Redesigning a nanobody against a HicB-like antitoxin

The target is a HicB-like antitoxin domain-containing protein from an unclassified Candidatus Omnitrophota bacterium.

Target sequence: MKPKNAWYTSGMEHATVTANIPVIFMKEGDIFVCTSPALDLVSHGDSFEDAYKSFKTTLHLFVAEVTRMGTWDKVLSDCGWKKAHKKFSPPEIIGEDIQSIEIPVSV

Starting nanobody, numbered sequentially along the chain: QVQLQESGGGLVQPGGSLRLSCAASGFTSSIVMYRWYRQAPGEEREFVAFIMVGRSKGNYADSVKGRFTISRDNGKNTLYLQMNSLKPEDTAVYFCVATDTDERESWGQGTQVTVSS

The two are predicted to dock like this:
Amino acid sequence: MKPKNAWYTSGMEHATVTANIPVIFMKEGDIFVCTSPALDLVSHGDSFEDAYKSFKTTLHLFVAEVTRMGTWDKVLSDCGWKKAHKKFSPPEIIGEDIQSIEIPVSV
Amino acid sequence: QVQLQESGGGLVQPGGSLRLSCAASGFTSSIVMYRWYRQAPGEEREFVAFIMVGRSKGNYADSVKGRFTISRDNGKNTLYLQMNSLKPEDTAVYFCVATDTDERESWGQGTQVTVSS
């Protein structure tokens, strides 16, 4: 079923550009989490493979729907991407650090 | 099989508000995206909004942007559509749609929203 939508009459439907985004994998107890901060997408599953499959589907569907709506500029801007010379650049990872915290425990 | 049940529709005056709910049951752990569609009599179904599971921000058709908000509760499989500043042209049957990890779609039966003075 097709929704009513005026944006897909030309151009973007026939051409794509590749953007590379980082994907981070974490384990929270027995749950695997797969996330991309660049697009604020998160998925999880009972195994690494399940979480990653769910993430790939999530990414595919998100890209498809944003493309259909013609809302890439707003979506990327909301996620911190910068637009210059008609090209979007994702947020840059400029480093990482480790900080120590003390967590009270019961005795 | 995912089962979807909409509720919260009704009759409201122009400028009013309604909150639609969509309860998901069955095997819901595989759902990755929710959408709202609407259909007025004699019209084709029209996209309203979508939200990805795990994301807090929704995405909206231009006709409802700024007036409608799609959301989900944390830990429950319930989708919402908050509709503010309603207009007669918002009159339609509203459907929730869920898409799973295999890209299969499940549709609710719909709930009627009527905006009339």

All the structures and binding changes here are computed predictions, and none has been checked by measurement.

Let's talk about G54L. It is predicted to hurt binding relative to the starting design. The binder's G54 sits in CDR2 and only grazes V42, on a strand of the target. With leucine there, the model cannot place the binder reliably, so there are no new contacts to inspect. Glycine takes little room and allows unusual backbone angles, and the loop may need either property. The starting design remains the incumbent.

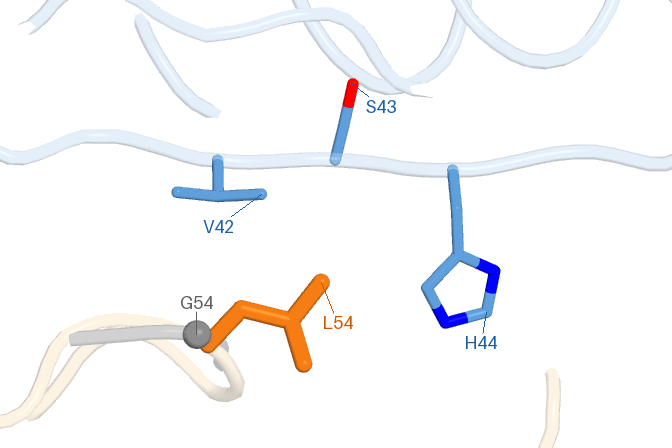
G54L near target V42, S43 and H44, with the old side chain in gray, the new one in orange and target residues in blue. In every panel, a dashed line is a polar contact in that particular model; some don't hold up in repeat predictions, and the text doesn't count them.

Next is R55F, a large predicted regression from the incumbent. The binder's R55, also in CDR2, hydrogen-bonds to the backbone of target L39 and D40 while resting against D40, L41 and F62. The variant has no dependable docked structure. Phenylalanine offers a greasy surface but no side-chain hydrogen-bond donor, so it probably cannot replace arginine's hold on that backbone.

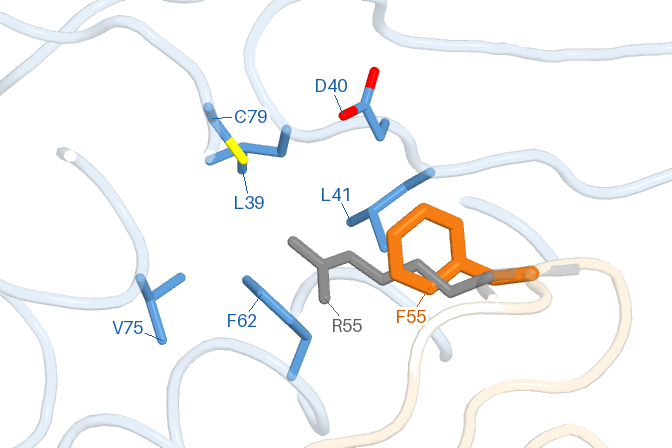
R55F with target L39, D40, L41 and F62.

Following R35Y/F50L, the target is expected to be bound far worse than by the incumbent. In the binder, R35 of CDR1 forms a salt bridge with target E65, and F50 of CDR2 lies across F62, E65 and M69 on the same target helix. The variant gives up both a positive charge and a broad ring, and no convincing complex emerges. Either loss could be responsible.

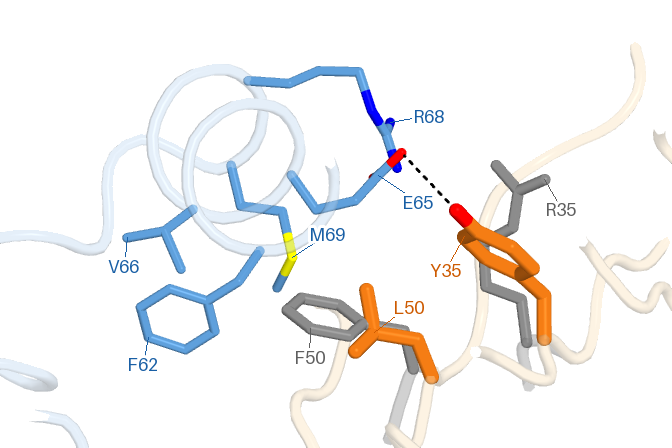
R35Y/F50L with target F62, E65 and M69.

M33V/R35N likely makes a much looser binder, going by the prediction. The binder's M33, in CDR1, reaches target L61 and E65. Valine is shorter, and neutral asparagine cannot keep R35's salt bridge. The binding mode again becomes uncertain. Both failed pairs remove the charge facing target E65, which is suggestive, though neither tests that alone.

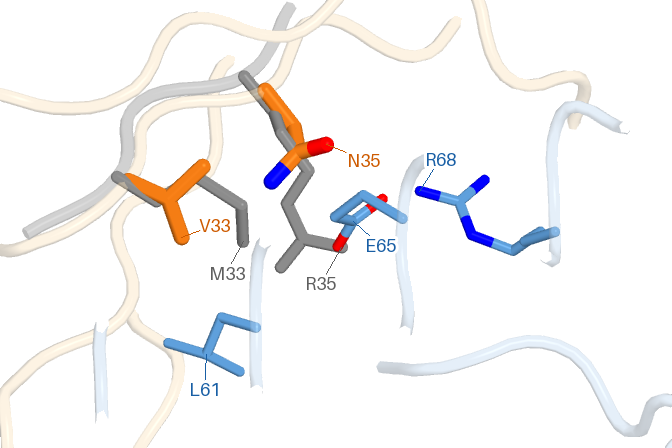
M33V/R35N with target L61, E65 and R68.

The M52L variant is predicted to leave the binder better able to bind. In CDR2, methionine touches target L41, T58 and F62, and leucine keeps the latter two. The binder's G54 gains a backbone-to-backbone hydrogen bond with target V42, while framework W107 loses its contact with target M1. My reading is that the more compact leucine fills this nonpolar spot while letting the loop settle against the target's strand. This variant becomes the incumbent.

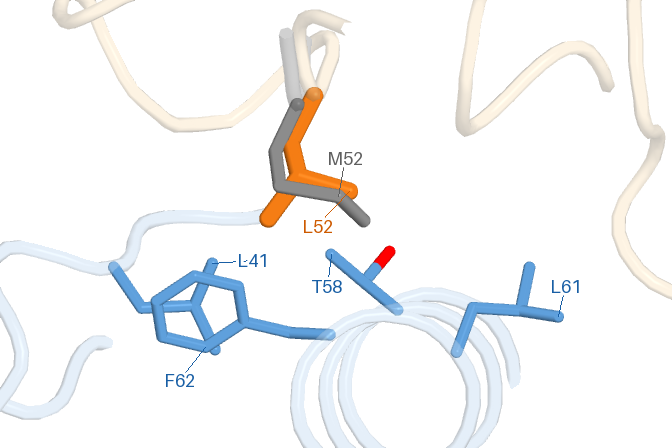
M52L with target L41, T58, L61 and F62.

Taken as a pair, R35K/K57Q appears in the model to favor binding. The binder's K35 preserves the salt bridge to target E65 and also nestles against that residue. In CDR2, K57 only brushes target D78, whereas glutamine makes a hydrogen bond to it. A well-placed neutral amide may be worth more than a charge that hardly reaches, but the credit cannot be divided between the swaps. Both join the incumbent.

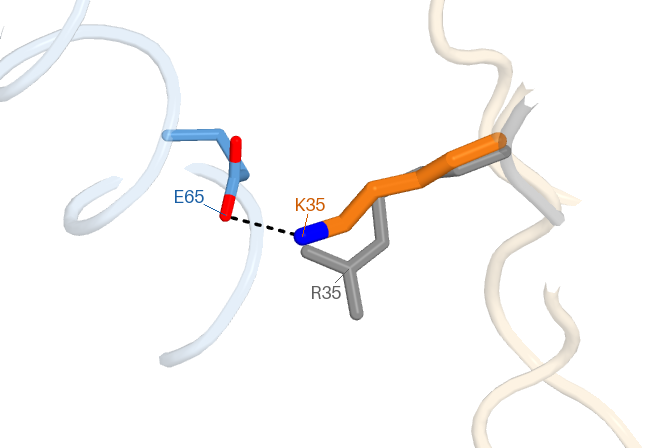
The R35K swap with target E65.

Now let's talk about F50D. It badly hurts predicted binding. The binder's ring covers target F62, E65 and M69, and aspartate keeps only E65, putting two negative charges close together. It does find a salt bridge with target R68, and binder R55 picks up target L41. Those gains apparently cannot pay for the repulsion and the lost hydrophobic cover.

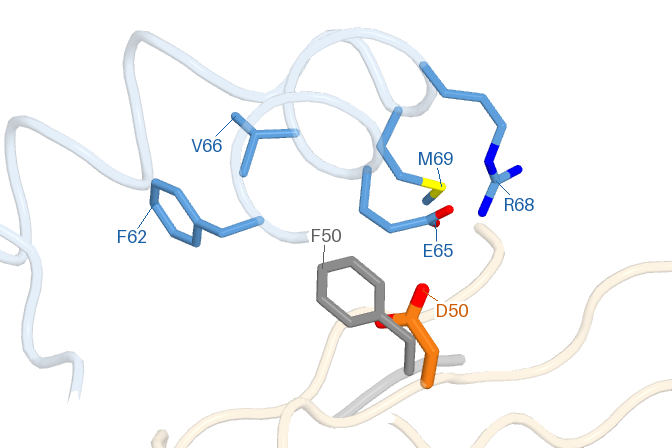
F50D with target F62, E65, R68 and M69.

K35Y/R55S comes out as a predicted step back from the incumbent. The binder's Y35 trades the salt bridge for hydrogen bonds and packing with target E65 and K2. Binder Y37 and E105 also engage target K2, the latter through a salt bridge. Meanwhile S55 holds nothing steadily, where arginine gripped target L39, D40 and F62. Binder G54 loses its bond to target V42, and binder N59 leaves target M69. The new contacts near the target's N-terminus seem a poor exchange for the old anchors.

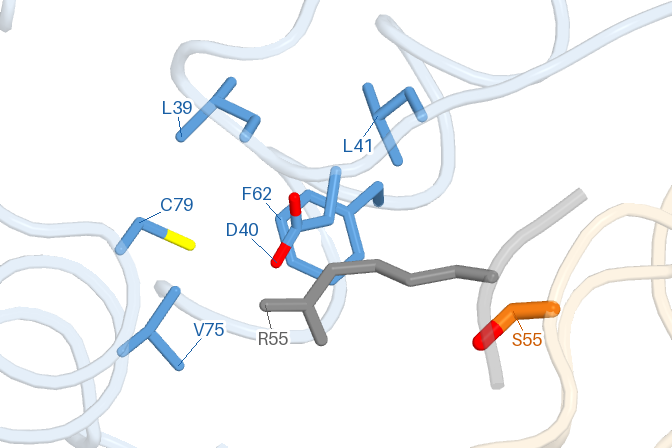
The R55S swap with target L39, D40, L41 and F62.

After L52S, the target should be bound much more weakly, according to the model. The binder's leucine sits against target T58 and F62, and with serine there is no trustworthy pose. A small polar side chain presumably leaves that nonpolar spot unfilled.

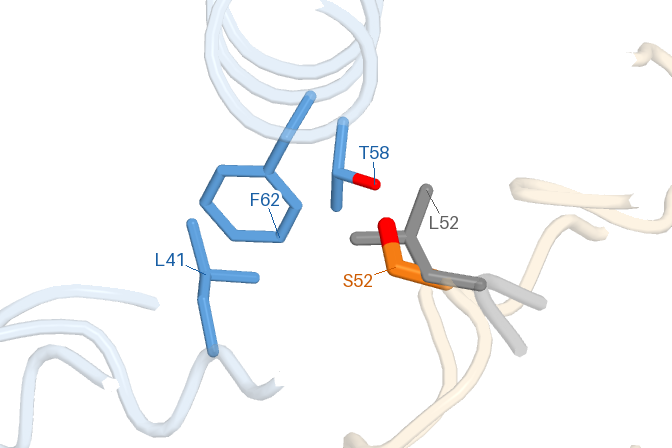
L52S with target L41, T58 and F62.

L52F/T99S is predicted to make a far looser binder than the incumbent. The binder's F52 keeps target T58 and F62 and adds L61, and binder R55 gains target L41. However, binder F50 comes off target F62 and M69, and the bond from binder G54 to target V42 disappears. In CDR3, serine hardly reaches the target L61 that T99 leans on. The larger ring may be crowding its neighbors out of place, though the loss of threonine's methyl group could matter too.

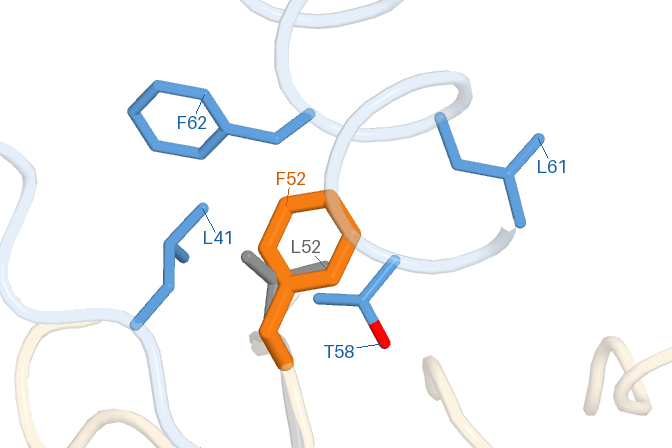
The L52F swap with target L41, T58, L61 and F62.

The N59H/T101V variant is expected to leave the binder better able to bind. In CDR2, histidine keeps asparagine's contact with target M69 and extends to F62. In CDR3, valine does just what threonine did, touching target S54 and hydrogen-bonding through its backbone to target T57, so the hydroxyl looks dispensable. Binder R55 also gains target L41. Fuller coverage of target F62 is a plausible explanation, but neither swap is tested alone. The incumbent takes both.

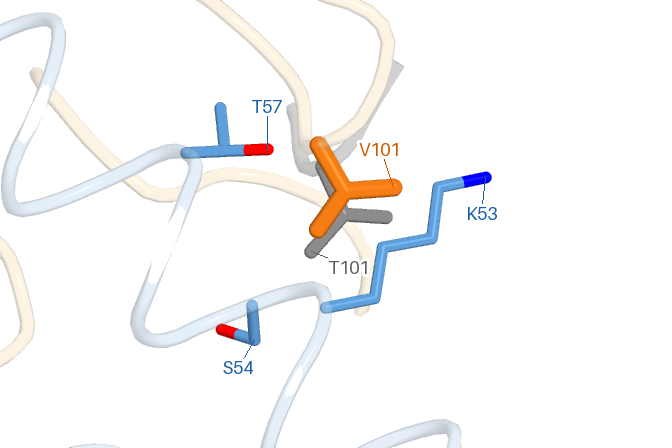
The T101V swap with target K53, S54 and T57.

Taken together, L52I/R55L appears strongly unfavorable for modelled binding. The binder's I52 touches the same target T58 and F62 as leucine. Its L55 lies against target L41 and V42, giving up arginine's bond to the L39 backbone and its contacts with D40 and F62. The hydrogen bonds from binder G54 to target V42 and binder Q57 to target D78 also go. CDR2 seems to lose its polar fastenings, which fits the earlier arginine replacements, although isoleucine's different branching may contribute.

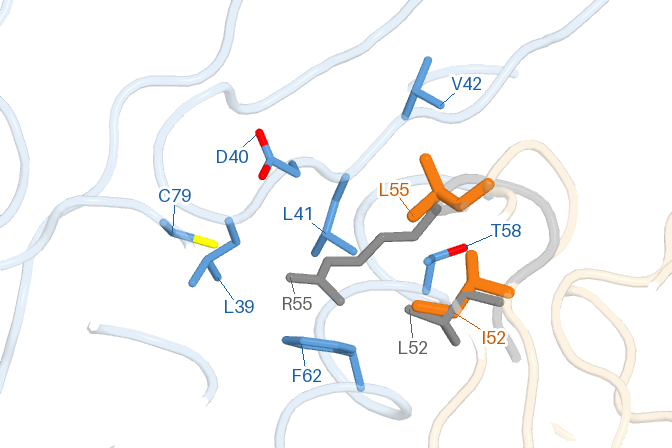
L52I/R55L with target L39, D40, L41, V42, T58 and F62.

Let's turn to V101L/E105D. It sharply reduces predicted binding. Both positions are in the binder's CDR3, where V101 sits against target S54 and T57 and E105 has no lasting target contact. The variant cannot be docked with confidence. Threonine and valine share a compact, beta-branched shape that leucine lacks, so fit at 101 is a reasonable suspect, but an effect of D105 on the loop is not excluded.

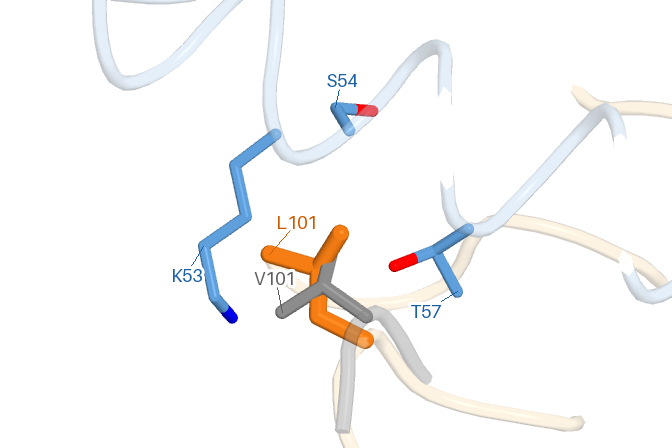
The V101L swap with target K53, S54 and T57.

For R104E, the prediction is essentially no change from the incumbent. Neither side chain at this CDR3 position holds on to the target, which probably explains why even a charge reversal goes unnoticed. The incumbent keeps R104.

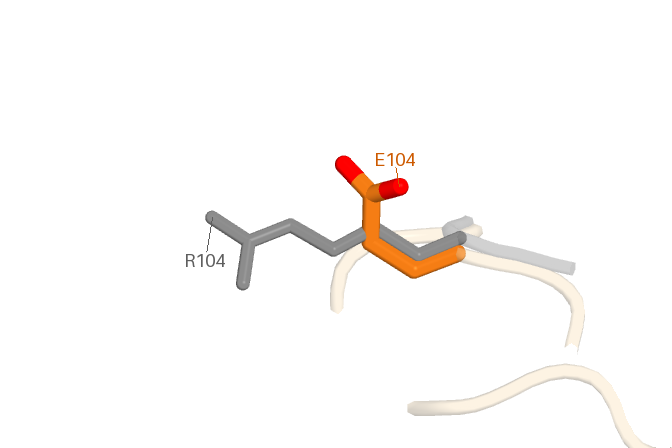
R104E, with no target residue near enough to draw.

Following F50R, the target is expected to be bound far less well. The binder loses its ring over target F62, E65 and M69, and no reliable complex forms in the model. Arginine might look like a partner for target E65, but with both charges now faring badly here, the hydrophobic surface seems to be what counts.

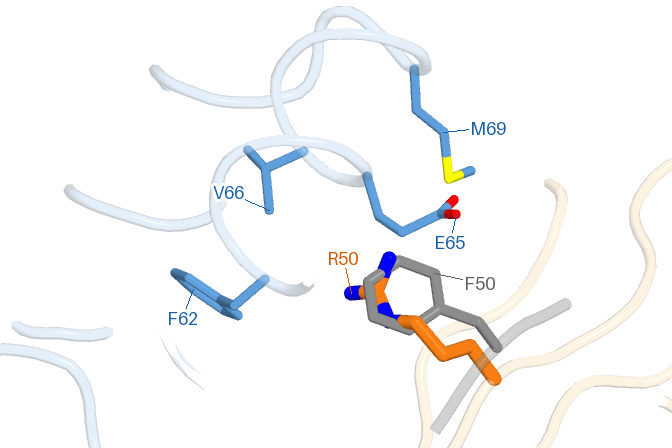
F50R with target F62, E65, V66 and M69.

M33E likely loosens binding, as computed. The binder's glutamate still touches target L61 and E65, as methionine does, but brings a negative charge up to E65. Binder F50 and H59 both lose target F62. Repulsion may be shifting this whole face of the binder.

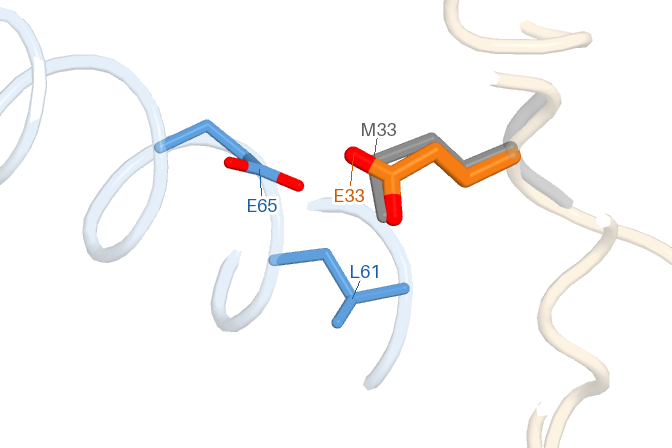
M33E with target L61 and E65.

The E103S variant is predicted to leave the binder much less able to bind. In CDR3, E103 hydrogen-bonds to target H60 and lies along L61, while serine merely skims target T57 and L61. It is probably too short to do either of glutamate's jobs.

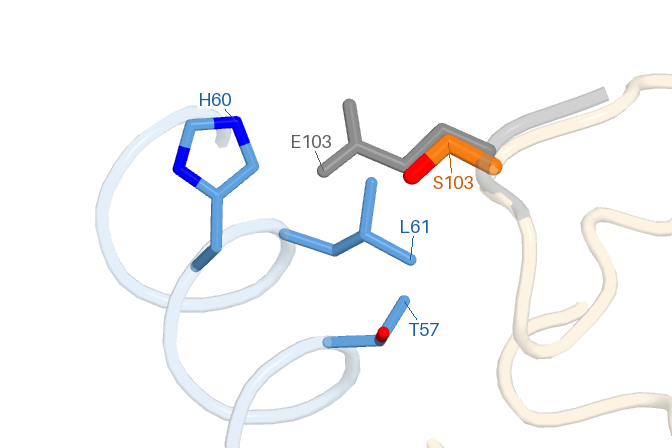
E103S with target T57, H60 and L61.

On its own, T99P appears to disfavor predicted binding heavily. Proline keeps threonine's contact with target L61, binder E103 gains packing on target H60, and binder R55 gains a bond to the target's D40 backbone. Yet R55 loses its L39 bond and F62 contact, and binder G54 loses its bond to target V42. Proline's constrained backbone may change how the binder seats, but the local contacts do not explain so large a drop.

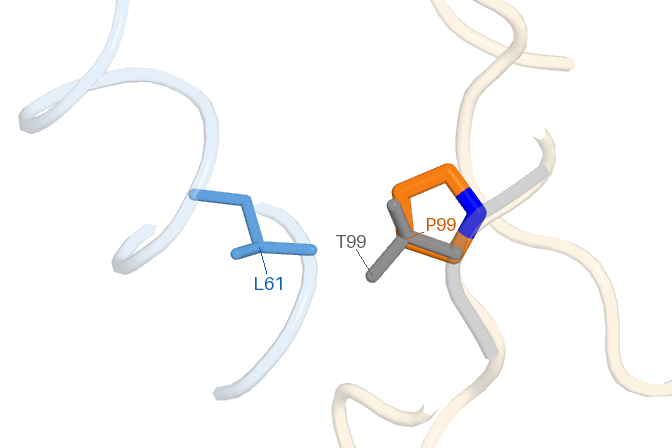
T99P with target L61.

Let's talk about G54N. It hurts predicted binding. The binder's asparagine touches target V42 and hydrogen-bonds to its backbone, replacing glycine's backbone-to-backbone bond. Binder R55 gains a salt bridge and a hydrogen bond with target D40, but lifts away from L41 and F62. As with leucine, a side chain here seems to disturb the loop's close fit.

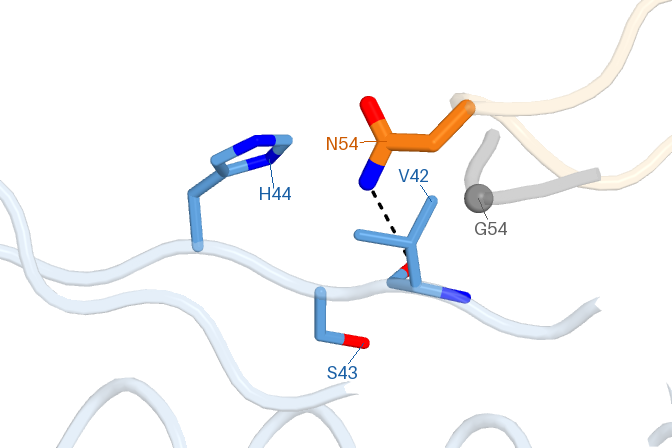
G54N with target V42, S43 and H44.

The best design overall carries R35K/M52L/K57Q/N59H/T101V. It is predicted to bind far better than the start, with moderate confidence in the modelled interface.

Final sequence: QVQLQESGGGLVQPGGSLRLSCAASGFTSSIVMYKWYRQAPGEEREFVAFILVGRSQGHYADSVKGRFTISRDNGKNTLYLQMNSLKPEDTAVYFCVATDVDERESWGQGTQVTVSS

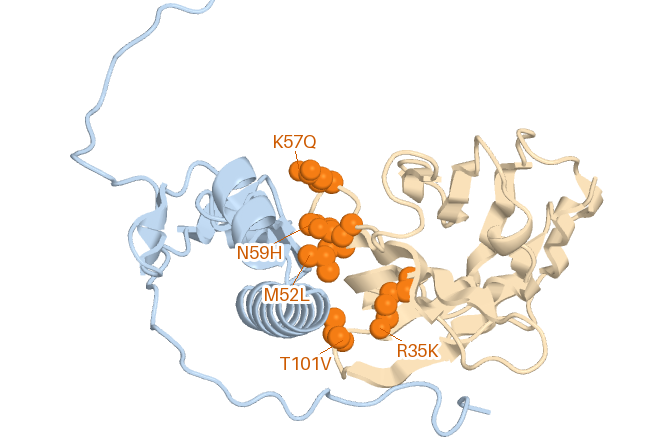
The final complex, with the target in pale blue, the binder in pale orange and the side chains that differ from the start as orange spheres.

So what does this target want? The predictions favor hydrophobic cover over its helical patch of T58, L61, F62 and M69, supplied by binder M33, F50 and a medium-sized L52, with H59 alongside. They favor a positive charge at binder 35 facing target E65. Along the target's L39 to V42, they favor glycine at binder 54 and arginine at 55, both bonding to backbone, with binder Q57 reaching target D78. In CDR3, they favor T99 against target L61, a compact branched residue at 101, and a glutamate at 103 long enough to reach target H60. Binder D102 pairs with target K53 but is never varied.

The predictions argue against acids at binder 33 or 50 beside target E65, arginine at 50, a small polar residue at 52 (and possibly a bulky one), side chains at 54, and proline at 99. In these models, a new contact seldom makes up for unseating CDR2 from the target's strand or uncovering its F62.